Minibinder design against an ArsR family transcriptional regulator

The target is an ArsR family transcriptional regulator from an Actinomycetes bacterium.

Target sequence: MIAEQTHRIFWALGDETRQALLDWLVAEGKGTATELSGRLPISRQAVSRHLAEMEAAGLLSSEHVGRETIFRPSPDAFEVALTWLSRRARMWDSTLQRLKAHAEDRAQS

Starting binder sequence: SSEAEKKLKELQKLAAEFGDNGPDFYKAIIKLAKHLAIMKPLSKEKRKEANKKLDELEKLKKEIAKDPKNPEAVLEFFKVLQEFVEIVLESS

In silico complex, binder last:
Amino acid sequence: MIAEQTHRIFWALGDETRQALLDWLVAEGKGTATELSGRLPISRQAVSRHLAEMEAAGLLSSEHVGRETIFRPSPDAFEVALTWLSRRARMWDSTLQRLKAHAEDRAQS
Amino acid sequence: SSEAEKKLKELQKLAAEFGDNGPDFYKAIIKLAKHLAIMKPLSKEKRKEANKKLDELEKLKKEIAKDPKNPEAVLEFFKVLQEFVEIVLESS
Repeated sequence: MIAEQTHRIFWALGDETRQALLDWLVAEGKGTATELSGRLPISRQAVSRHLAEMEAAGLLSSEHVGRETIFRPSPDAFEVALTWLSRRARMWDSTLQRLKAHAEDRAQS
Repeated sequence: SSEAEKKLKELQKLAAEFGDNGPDFYKAIIKLAKHLAIMKPLSKEKRKEANKKLDELEKLKKEIAKDPKNPEAVLEFFKVLQEFVEIVLESS
């Protein structure tokens, strides 16, 4: 579940356009497809598709207000993904330190 | 040991798997970290500490680019990432 969510987030960020959309949304706090299409050299249809993919990956949340959909970055998803990645490396740290120490001992003797 | 070798291979696989799926896996991690720091209300002191960790992550990303199979650089990257997360999430 968390591993799958983390992979979906990184897959979604593999596109430079989605990275630019996220940059704008984090700076402004929120936005609509109309506002974003006015700021970027891409069609409104392409913006809408990218925003839907980012929301499906968990990077964004949305709310319907009248006929508009307002997108916001989701800091909780960023926290979960970064925490999960950092904890995986921690699980292997002691093993790698032992391997490193062993290799250094052999080289010095 | 066999267990140590298995864990090393798993770490190397993780680094390679995400690096092959898009631009730069480590670049994406740093972008997410920078965005998190922007969105969280950090004191001036904690923001300085977080930015220092982000600079360290950038340096380690460059080291990994030079030697992508270096387990020490990859492990250190995620250790520094953990320190960054602790600063940001434990701030008031």

All structures and outcomes here are computed predictions, and none is a laboratory measurement.

Trial 1 is K31F/L81G/L89E. Binder Lys31 touches target Gln19 and forms a salt bridge with Asp23, while binder Leu81 meets target Leu82 and Ser86, and binder Leu89 meets target Glu79. The variant is predicted to bind less tightly than the starting design, which stays the current lead. Phe31 reaches target Leu13 and Leu22 but loses the salt bridge, Gly81 makes no steady contact, and Glu89 puts a negative charge beside target Glu79. Any of these could explain the loss.

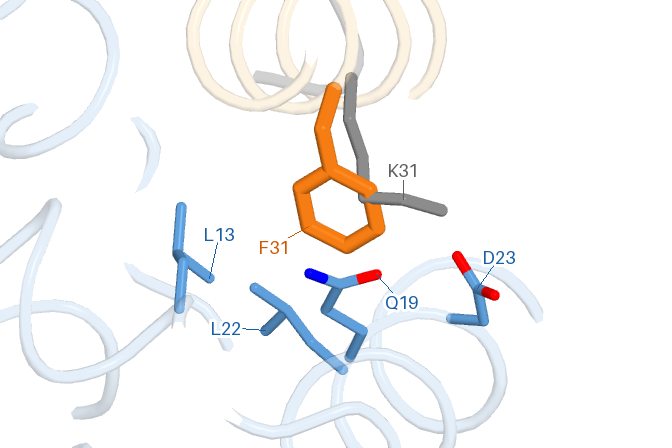
K31F is shown with the old side chain gray, the new one orange, and target Leu13, Gln19, Leu22 and Asp23 blue. Throughout, dashed lines are the polar contacts of just the one model drawn; the description keeps to bonds found in a majority of the models.

Trial 2 is A4E/L11Y/A37L. Binder Ala4 touches target Leu99, binder Leu11 rests on target Trp92, and binder Ala37 has no steady target contact. The computed binding call is no change, and the mutations are dropped. Tyr11 keeps the tryptophan contact, suggesting that a ring also fits here. Glu4 loses its contact, and binder Phe78 leaves target Leu85.

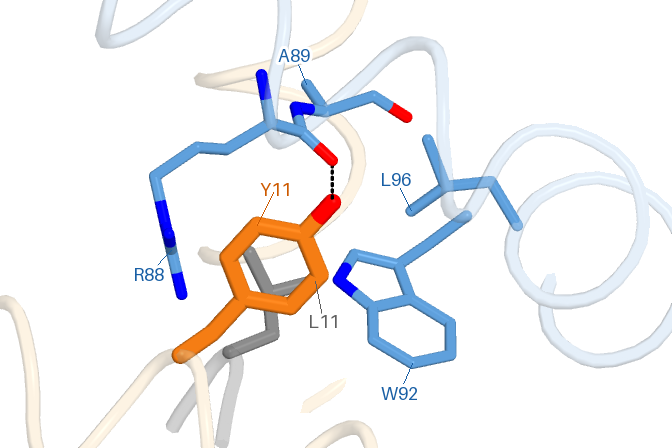
L11Y is shown with target Arg88, Ala89, Trp92 and Leu96.

Trial 3 is F18L/G19S/D20G, at the end of the binder's first helix. Of the three, only Phe18 contacts the target, at His7 and Phe10. The change is predicted to help binding, and the variant becomes the current lead. Leu18 keeps both contacts and Ser19 grazes target Phe10. Binder Phe25 gains target Leu85, although binder Leu75 leaves target Leu96. A smaller side chain and a more flexible loop may let the helices settle better.

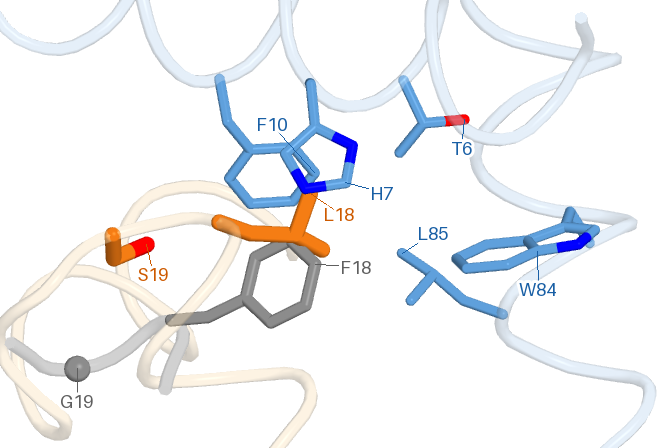
F18L/G19S is shown with target Thr6, His7, Phe10, Trp84 and Leu85, with the old binder laid onto the new pose.

Trial 4 is K27G/H35G/Q82K. Binder His35 sits among target Leu22, Val26 and Phe78 and hydrogen bonds to Asp23. Binder Gln82 touches target Ser86, and binder Lys27 has no steady partner. The mutations leave the predicted hold about as it was and are not kept. Gly35 retains only faint contacts, Lys82 moves to target Arg90, and binder Leu75 regains target Leu96. Such gains may offset the missing histidine.

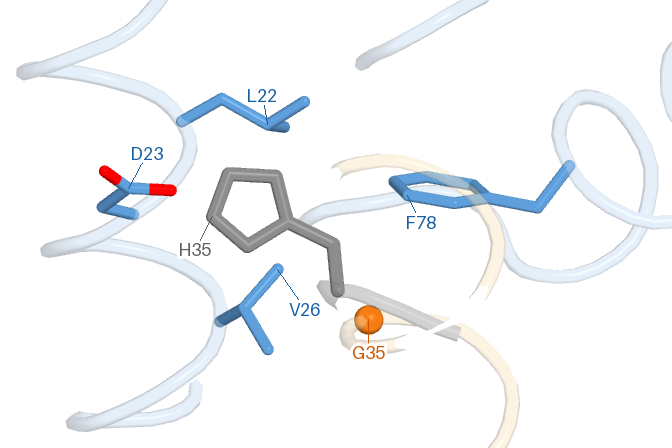
H35G is shown with target Leu22, Asp23, Val26 and Phe78.

Trial 5 is A16K/Q82K/L89I. Binder Gln82 and Leu89 touch target Ser86 and Glu79 respectively, while binder Ala16 makes no steady contact. The modelled hold tightens, and this variant becomes the current lead. Lys82 lies against target Arg90 and forms a salt bridge with Asp93, while Ile89 keeps the glutamate contact. Binder Ala33 also gains target Leu82. The new charge pair plausibly contributes, though it is not tested alone.

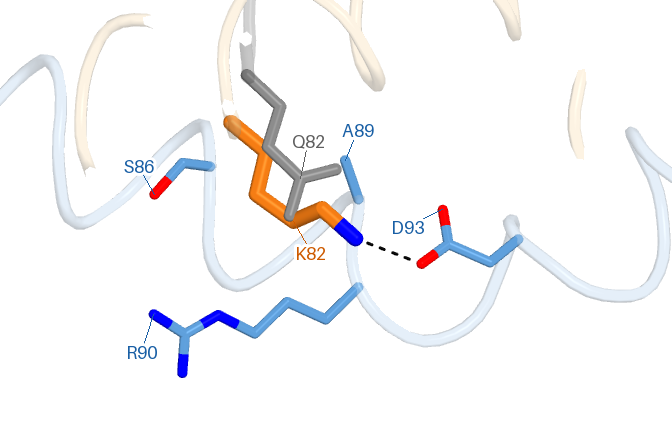
Q82K is shown with target Ser86, Ala89, Arg90 and Asp93.

Trial 6 is I29V/K31T/E72K. Binder Ile29 touches target Phe10 and Leu85, binder Lys31 pairs with target Asp23, and binder Glu72 brushes target Leu96, Leu99 and Lys100. The variant is expected to bind less tightly than the current lead and is dropped. Val29 no longer reaches target Leu85, Thr31 loses the salt bridge, and Lys72 makes no steady contact. Shorter side chains and a charge reversal near a target lysine may add up to the loss.

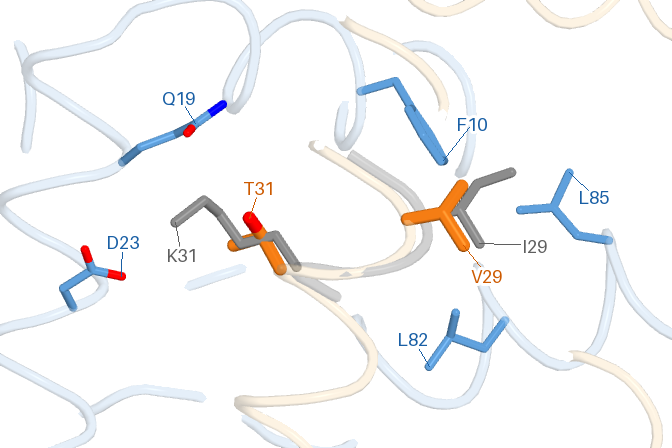
I29V/K31T is shown with target Phe10, Gln19, Asp23, Leu82 and Leu85.

Trial 7 is K7L/L36V/V85I. Binder Leu36 nestles among target Pro75, Phe78, Glu79 and Leu82. Binder Val85 meets target Leu82 and Ser86, and binder Lys7 lies on target Trp92. The computed binding call is a large loss, so the current lead stays. Leu7 and Ile85 keep the old partners, but Val36 falls short of target Pro75, and binder Ala33 leaves target Leu82. Valine, shorter and branched near the backbone, may fill this hydrophobic patch poorly.

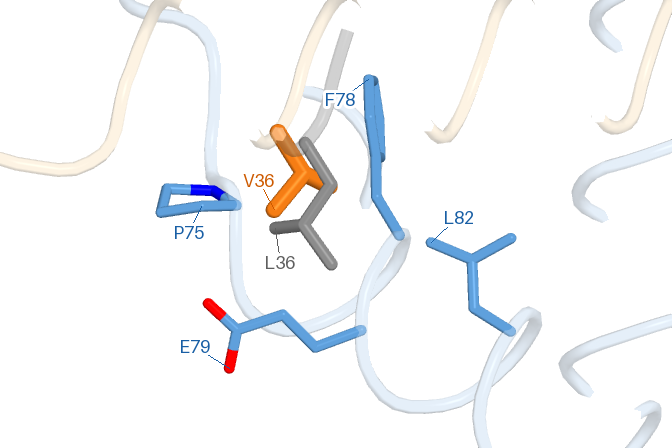
L36V is shown with target Pro75, Phe78, Glu79 and Leu82.

Trial 8 is L18F/S19G/E76K, which restores two starting residues. Binder Leu18 touches target Thr6, His7 and Phe10, binder Ser19 grazes that phenylalanine, and binder Glu76 pairs with target Lys100. The change is predicted to hurt binding and is dropped. Phe18 misses target Thr6, and Gly19 and Lys76 make no steady contact, although binder Glu17 gains a hydrogen bond to target His7. The reversions, the broken salt bridge or both may be responsible.

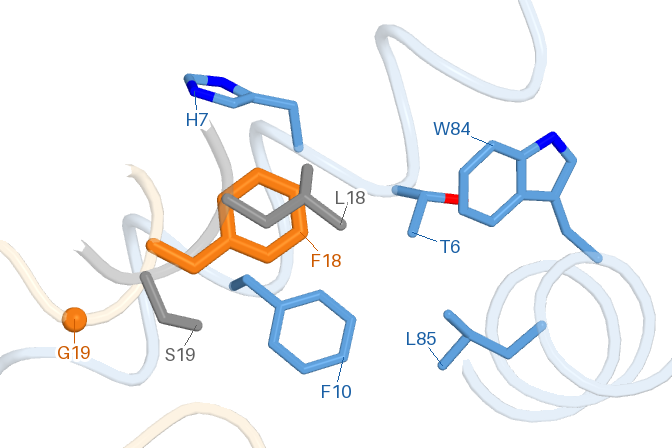
L18F/S19G is shown with target Thr6, His7, Phe10, Trp84 and Leu85.

Trial 9 is L11F/L18N/L75W. Binder Leu11 and Leu75 both touch target Trp92, and binder Leu18 covers target Thr6, His7 and Phe10. The mutations leave the predicted hold looser and are not kept. Both new rings retain the old contacts, Phe11 adds target Arg88, and Asn18 hydrogen bonds to target His7 but loses Thr6. Placing a polar amide against target Phe10 may cost more than the hydrogen bond returns.

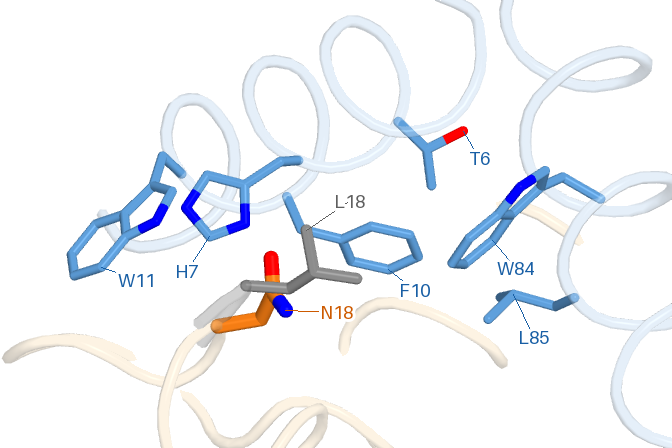
L18N is shown with target Thr6, His7, Phe10, Trp11, Trp84 and Leu85.

Trial 10 is L18A/K31P/V85L. It alters binder Leu18 beside target Phe10, binder Lys31 opposite target Asp23, and binder Val85 on target Leu82 and Ser86. The modelled hold loosens greatly, and the current lead stays. Ala18 trades target Thr6 and His7 for Trp84, Pro31 loses the salt bridge, and Leu85 keeps the same partners. Proline lacks a backbone amide hydrogen and may also distort the binder's second helix.

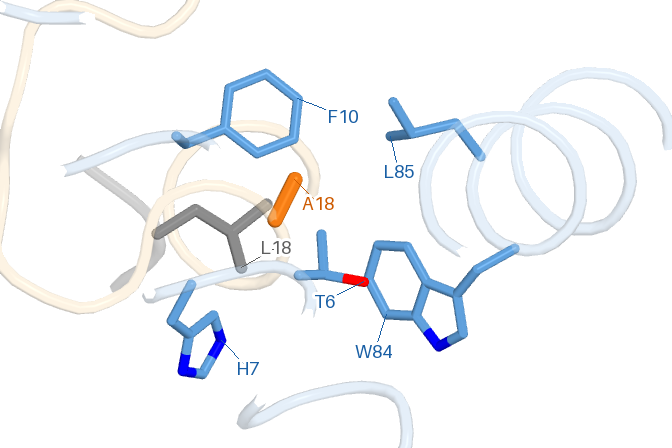
L18A is shown with target Thr6, His7, Phe10, Trp84 and Leu85, with the old binder laid onto the new pose.

Trial 11 is E3T/A28S/L36N. Binder Glu3 hydrogen bonds to target Thr95 and pairs with Arg98, binder Ala28 touches target Phe10, and binder Leu36 fills the patch around target Phe78 and Leu82. The variant is predicted to bind far less tightly than the current lead and is dropped. It cannot be placed reliably on the target, so its contacts are unknown. Putting two polar side chains on a hydrophobic face is a plausible cause.

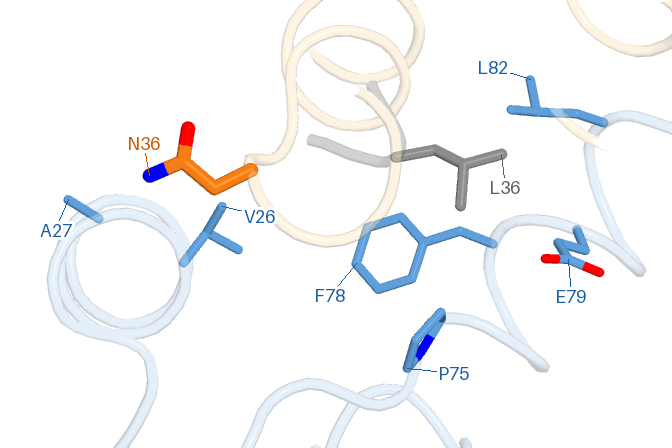
L36N is laid onto the earlier design's pose, with target Val26, Ala27, Pro75, Phe78, Glu79 and Leu82.

Trial 12 is L18M/M39R/F84L. Binder Met39 lies among target Val26, Pro73, Pro75 and Phe78. Binder Leu18 touches target Thr6, His7 and Phe10, and binder Phe84 skims target Leu82. The computed binding call is a large loss, and nothing is kept. Met18 preserves the leucine's contacts, but Arg39 holds only target Pro75 and Leu84 has no steady partner. Arginine's charge probably suits the methionine's nonpolar site poorly.

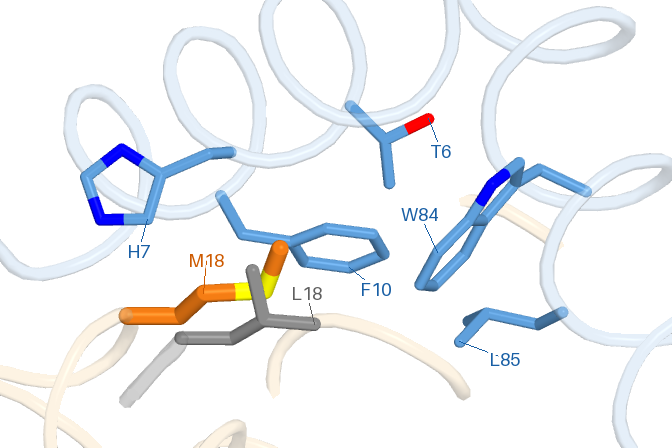
L18M is shown with target Thr6, His7, Phe10, Trp84 and Leu85.

Trial 13 is L18H/L36Y/V85D. Binder Leu18 rests against target Phe10, while binder Leu36 and Val85 share target Leu82. The change is predicted to hurt binding severely and is dropped. Tyr36 and Asp85 hydrogen bond to target Glu79 and Ser86 respectively. However, His18 leaves target Phe10, Asp85 leaves target Leu82, and binder Lys40 loses its salt bridge to target Glu79. The new hydrogen bonds apparently cannot repay these losses.

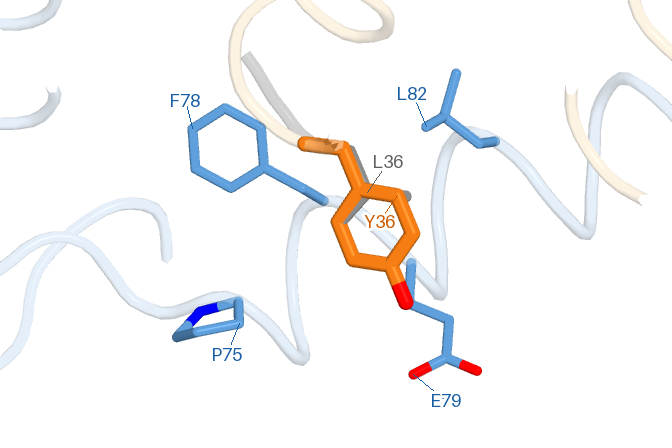
L36Y is shown with target Pro75, Phe78, Glu79 and Leu82.

Trial 14 is E10R/L11Y/I29V. Binder Glu10 only grazes target Trp92, binder Leu11 rests on it, and binder Ile29 touches target Phe10 and Leu85. The mutations leave the predicted hold tighter, and the variant becomes the current lead. Arg10 and Tyr11 both lie against the tryptophan, Tyr11 adds target Ala89, and Val29 keeps both partners. Binder Lys7 gains a salt bridge to target Asp93. Fuller coverage of the tryptophan may help, but L11Y and I29V appeared earlier in variants without a gain, so Arg10 or the combination may matter most.

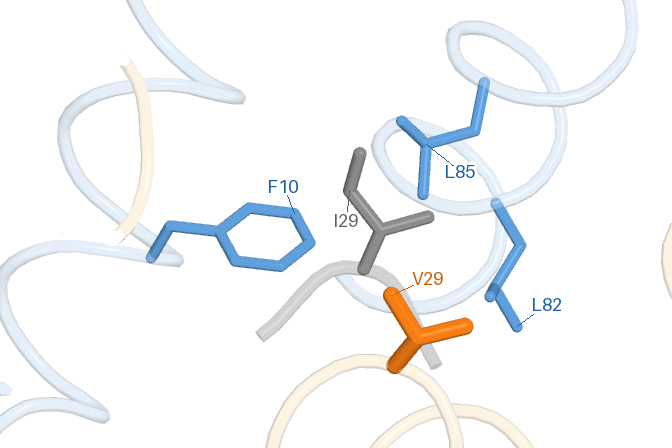
I29V is shown with target Phe10, Leu82 and Leu85.

Trial 15 is Y11R/H35M/L36I. Binder Tyr11 touches target Ala89 and Trp92, binder His35 hydrogen bonds to target Asp23, and binder Leu36 sits by target Phe78 and Leu82. The modelled hold loosens greatly, and the current lead stays. Met35 and Ile36 keep the same neighbours, without the hydrogen bond. The binder shifts, Arg11 has no steady contact, and binder Arg10 and Lys7 lose target Trp92 and Asp93 respectively. A weakened anchor on the first helix may explain much of this.

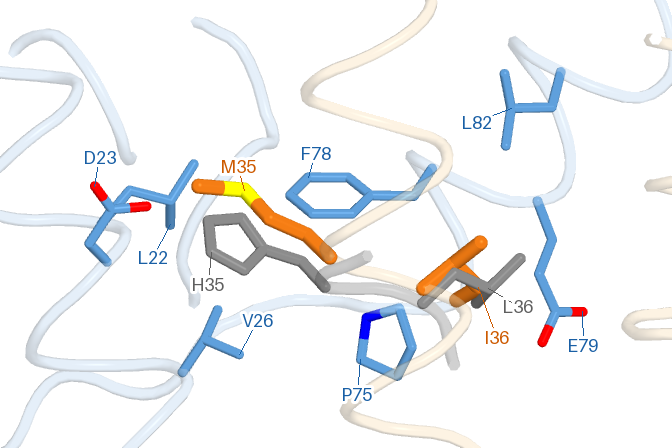
H35M/L36I is shown with target Leu22, Asp23, Val26, Pro75, Phe78, Glu79 and Leu82.

Trial 16 is F78I/K82R/F84Y. Binder Phe78 touches target Ala89, binder Lys82 pairs with target Asp93, and binder Phe84 skims target Leu82. The variant is expected to bind about as tightly as the current lead and is not kept. Ile78 and Tyr84 touch the target only lightly, and Arg82 preserves the salt bridge, suggesting that either positive side chain serves.

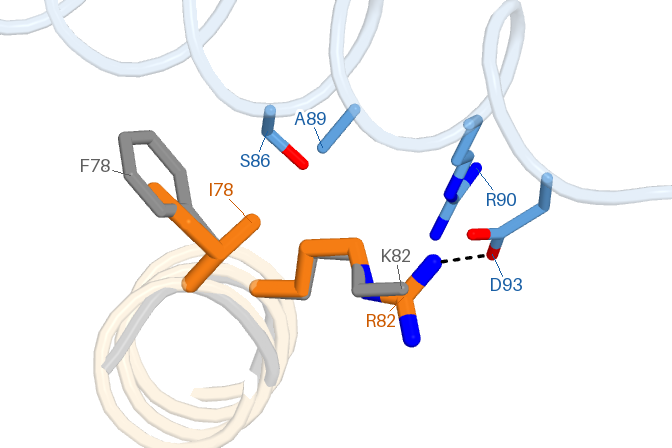
K82R/F78I is shown with target Ser86, Ala89, Arg90 and Asp93.

Trial 17 is N21S/K52A/K79E, at binder positions with no steady target contact. The computed binding call is no change, and the current lead stays. Glu79 comes near the like-charged target Asp93, and binder Glu17 loses its hydrogen bond to target His7. Both effects may be too peripheral to matter.

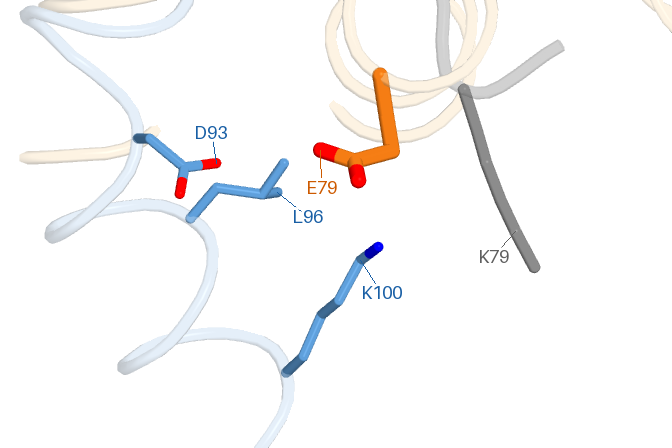
K79E is shown with target Asp93, Leu96 and Lys100.

Trial 18 is K31T/N51Q/S91N. Of these binder residues, only Lys31 contacts the target, at Gln19 and Asp23. The change is predicted to be neutral for binding and is not kept. Thr31 gives up the salt bridge but hydrogen bonds to target Gln19, which may compensate. That bond is absent from the K31T variant of trial 6.

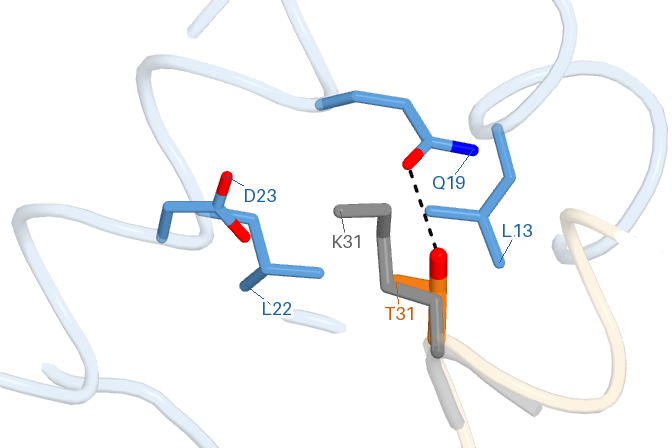
K31T is shown with target Leu13, Gln19, Leu22 and Asp23.

The best design is the trial 14 variant, which carries E10R/L11Y/A16K/F18L/G19S/D20G/I29V/Q82K/L89I. It is predicted to bind far better than the start, and its interface is modelled with confidence.

Final binder sequence: SSEAEKKLKRYQKLAKELSGNGPDFYKAVIKLAKHLAIMKPLSKEKRKEANKKLDELEKLKKEIAKDPKNPEAVLEFFKVLKEFVEIVIESS

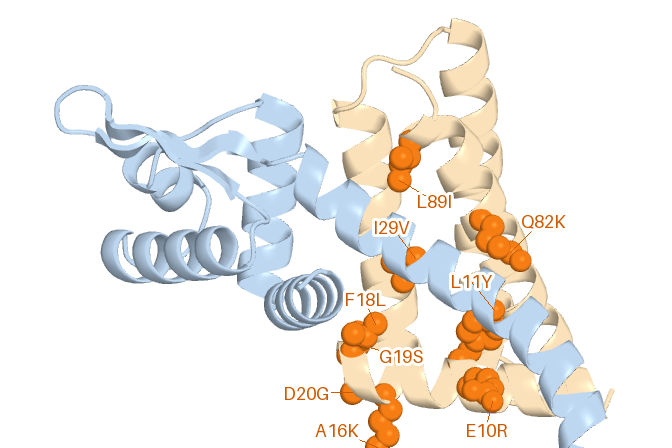
The final complex is shown with the target pale blue, the binder pale orange, and side chains that differ from the start as orange spheres.

The predictions favor a hydrophobic face on the binder's second helix. There Phe25, Ala28, Val29 and Leu32 cover target Phe10, while binder Leu36 and Met39 fill the patch around target Pro75 and Phe78. Binder Leu18 and Val85 extend this face onto target Phe10 and Leu82 respectively. Every variant replacing binder Leu18, Leu36, Met39 or Val85 is predicted to bind less well, even with similar side chains, although other mutations always accompany the replacement.

Around this core, the predictions favor binder Arg10 and Tyr11 against target Trp92, and a positive side chain at binder position 82 facing target Asp93. Binder Lys31 and His35 suit target Asp23 but appear replaceable in some combinations. The predictions argue against polar or charged residues on the hydrophobic face, proline within the second helix, and trading nonpolar contact for hydrogen bonds.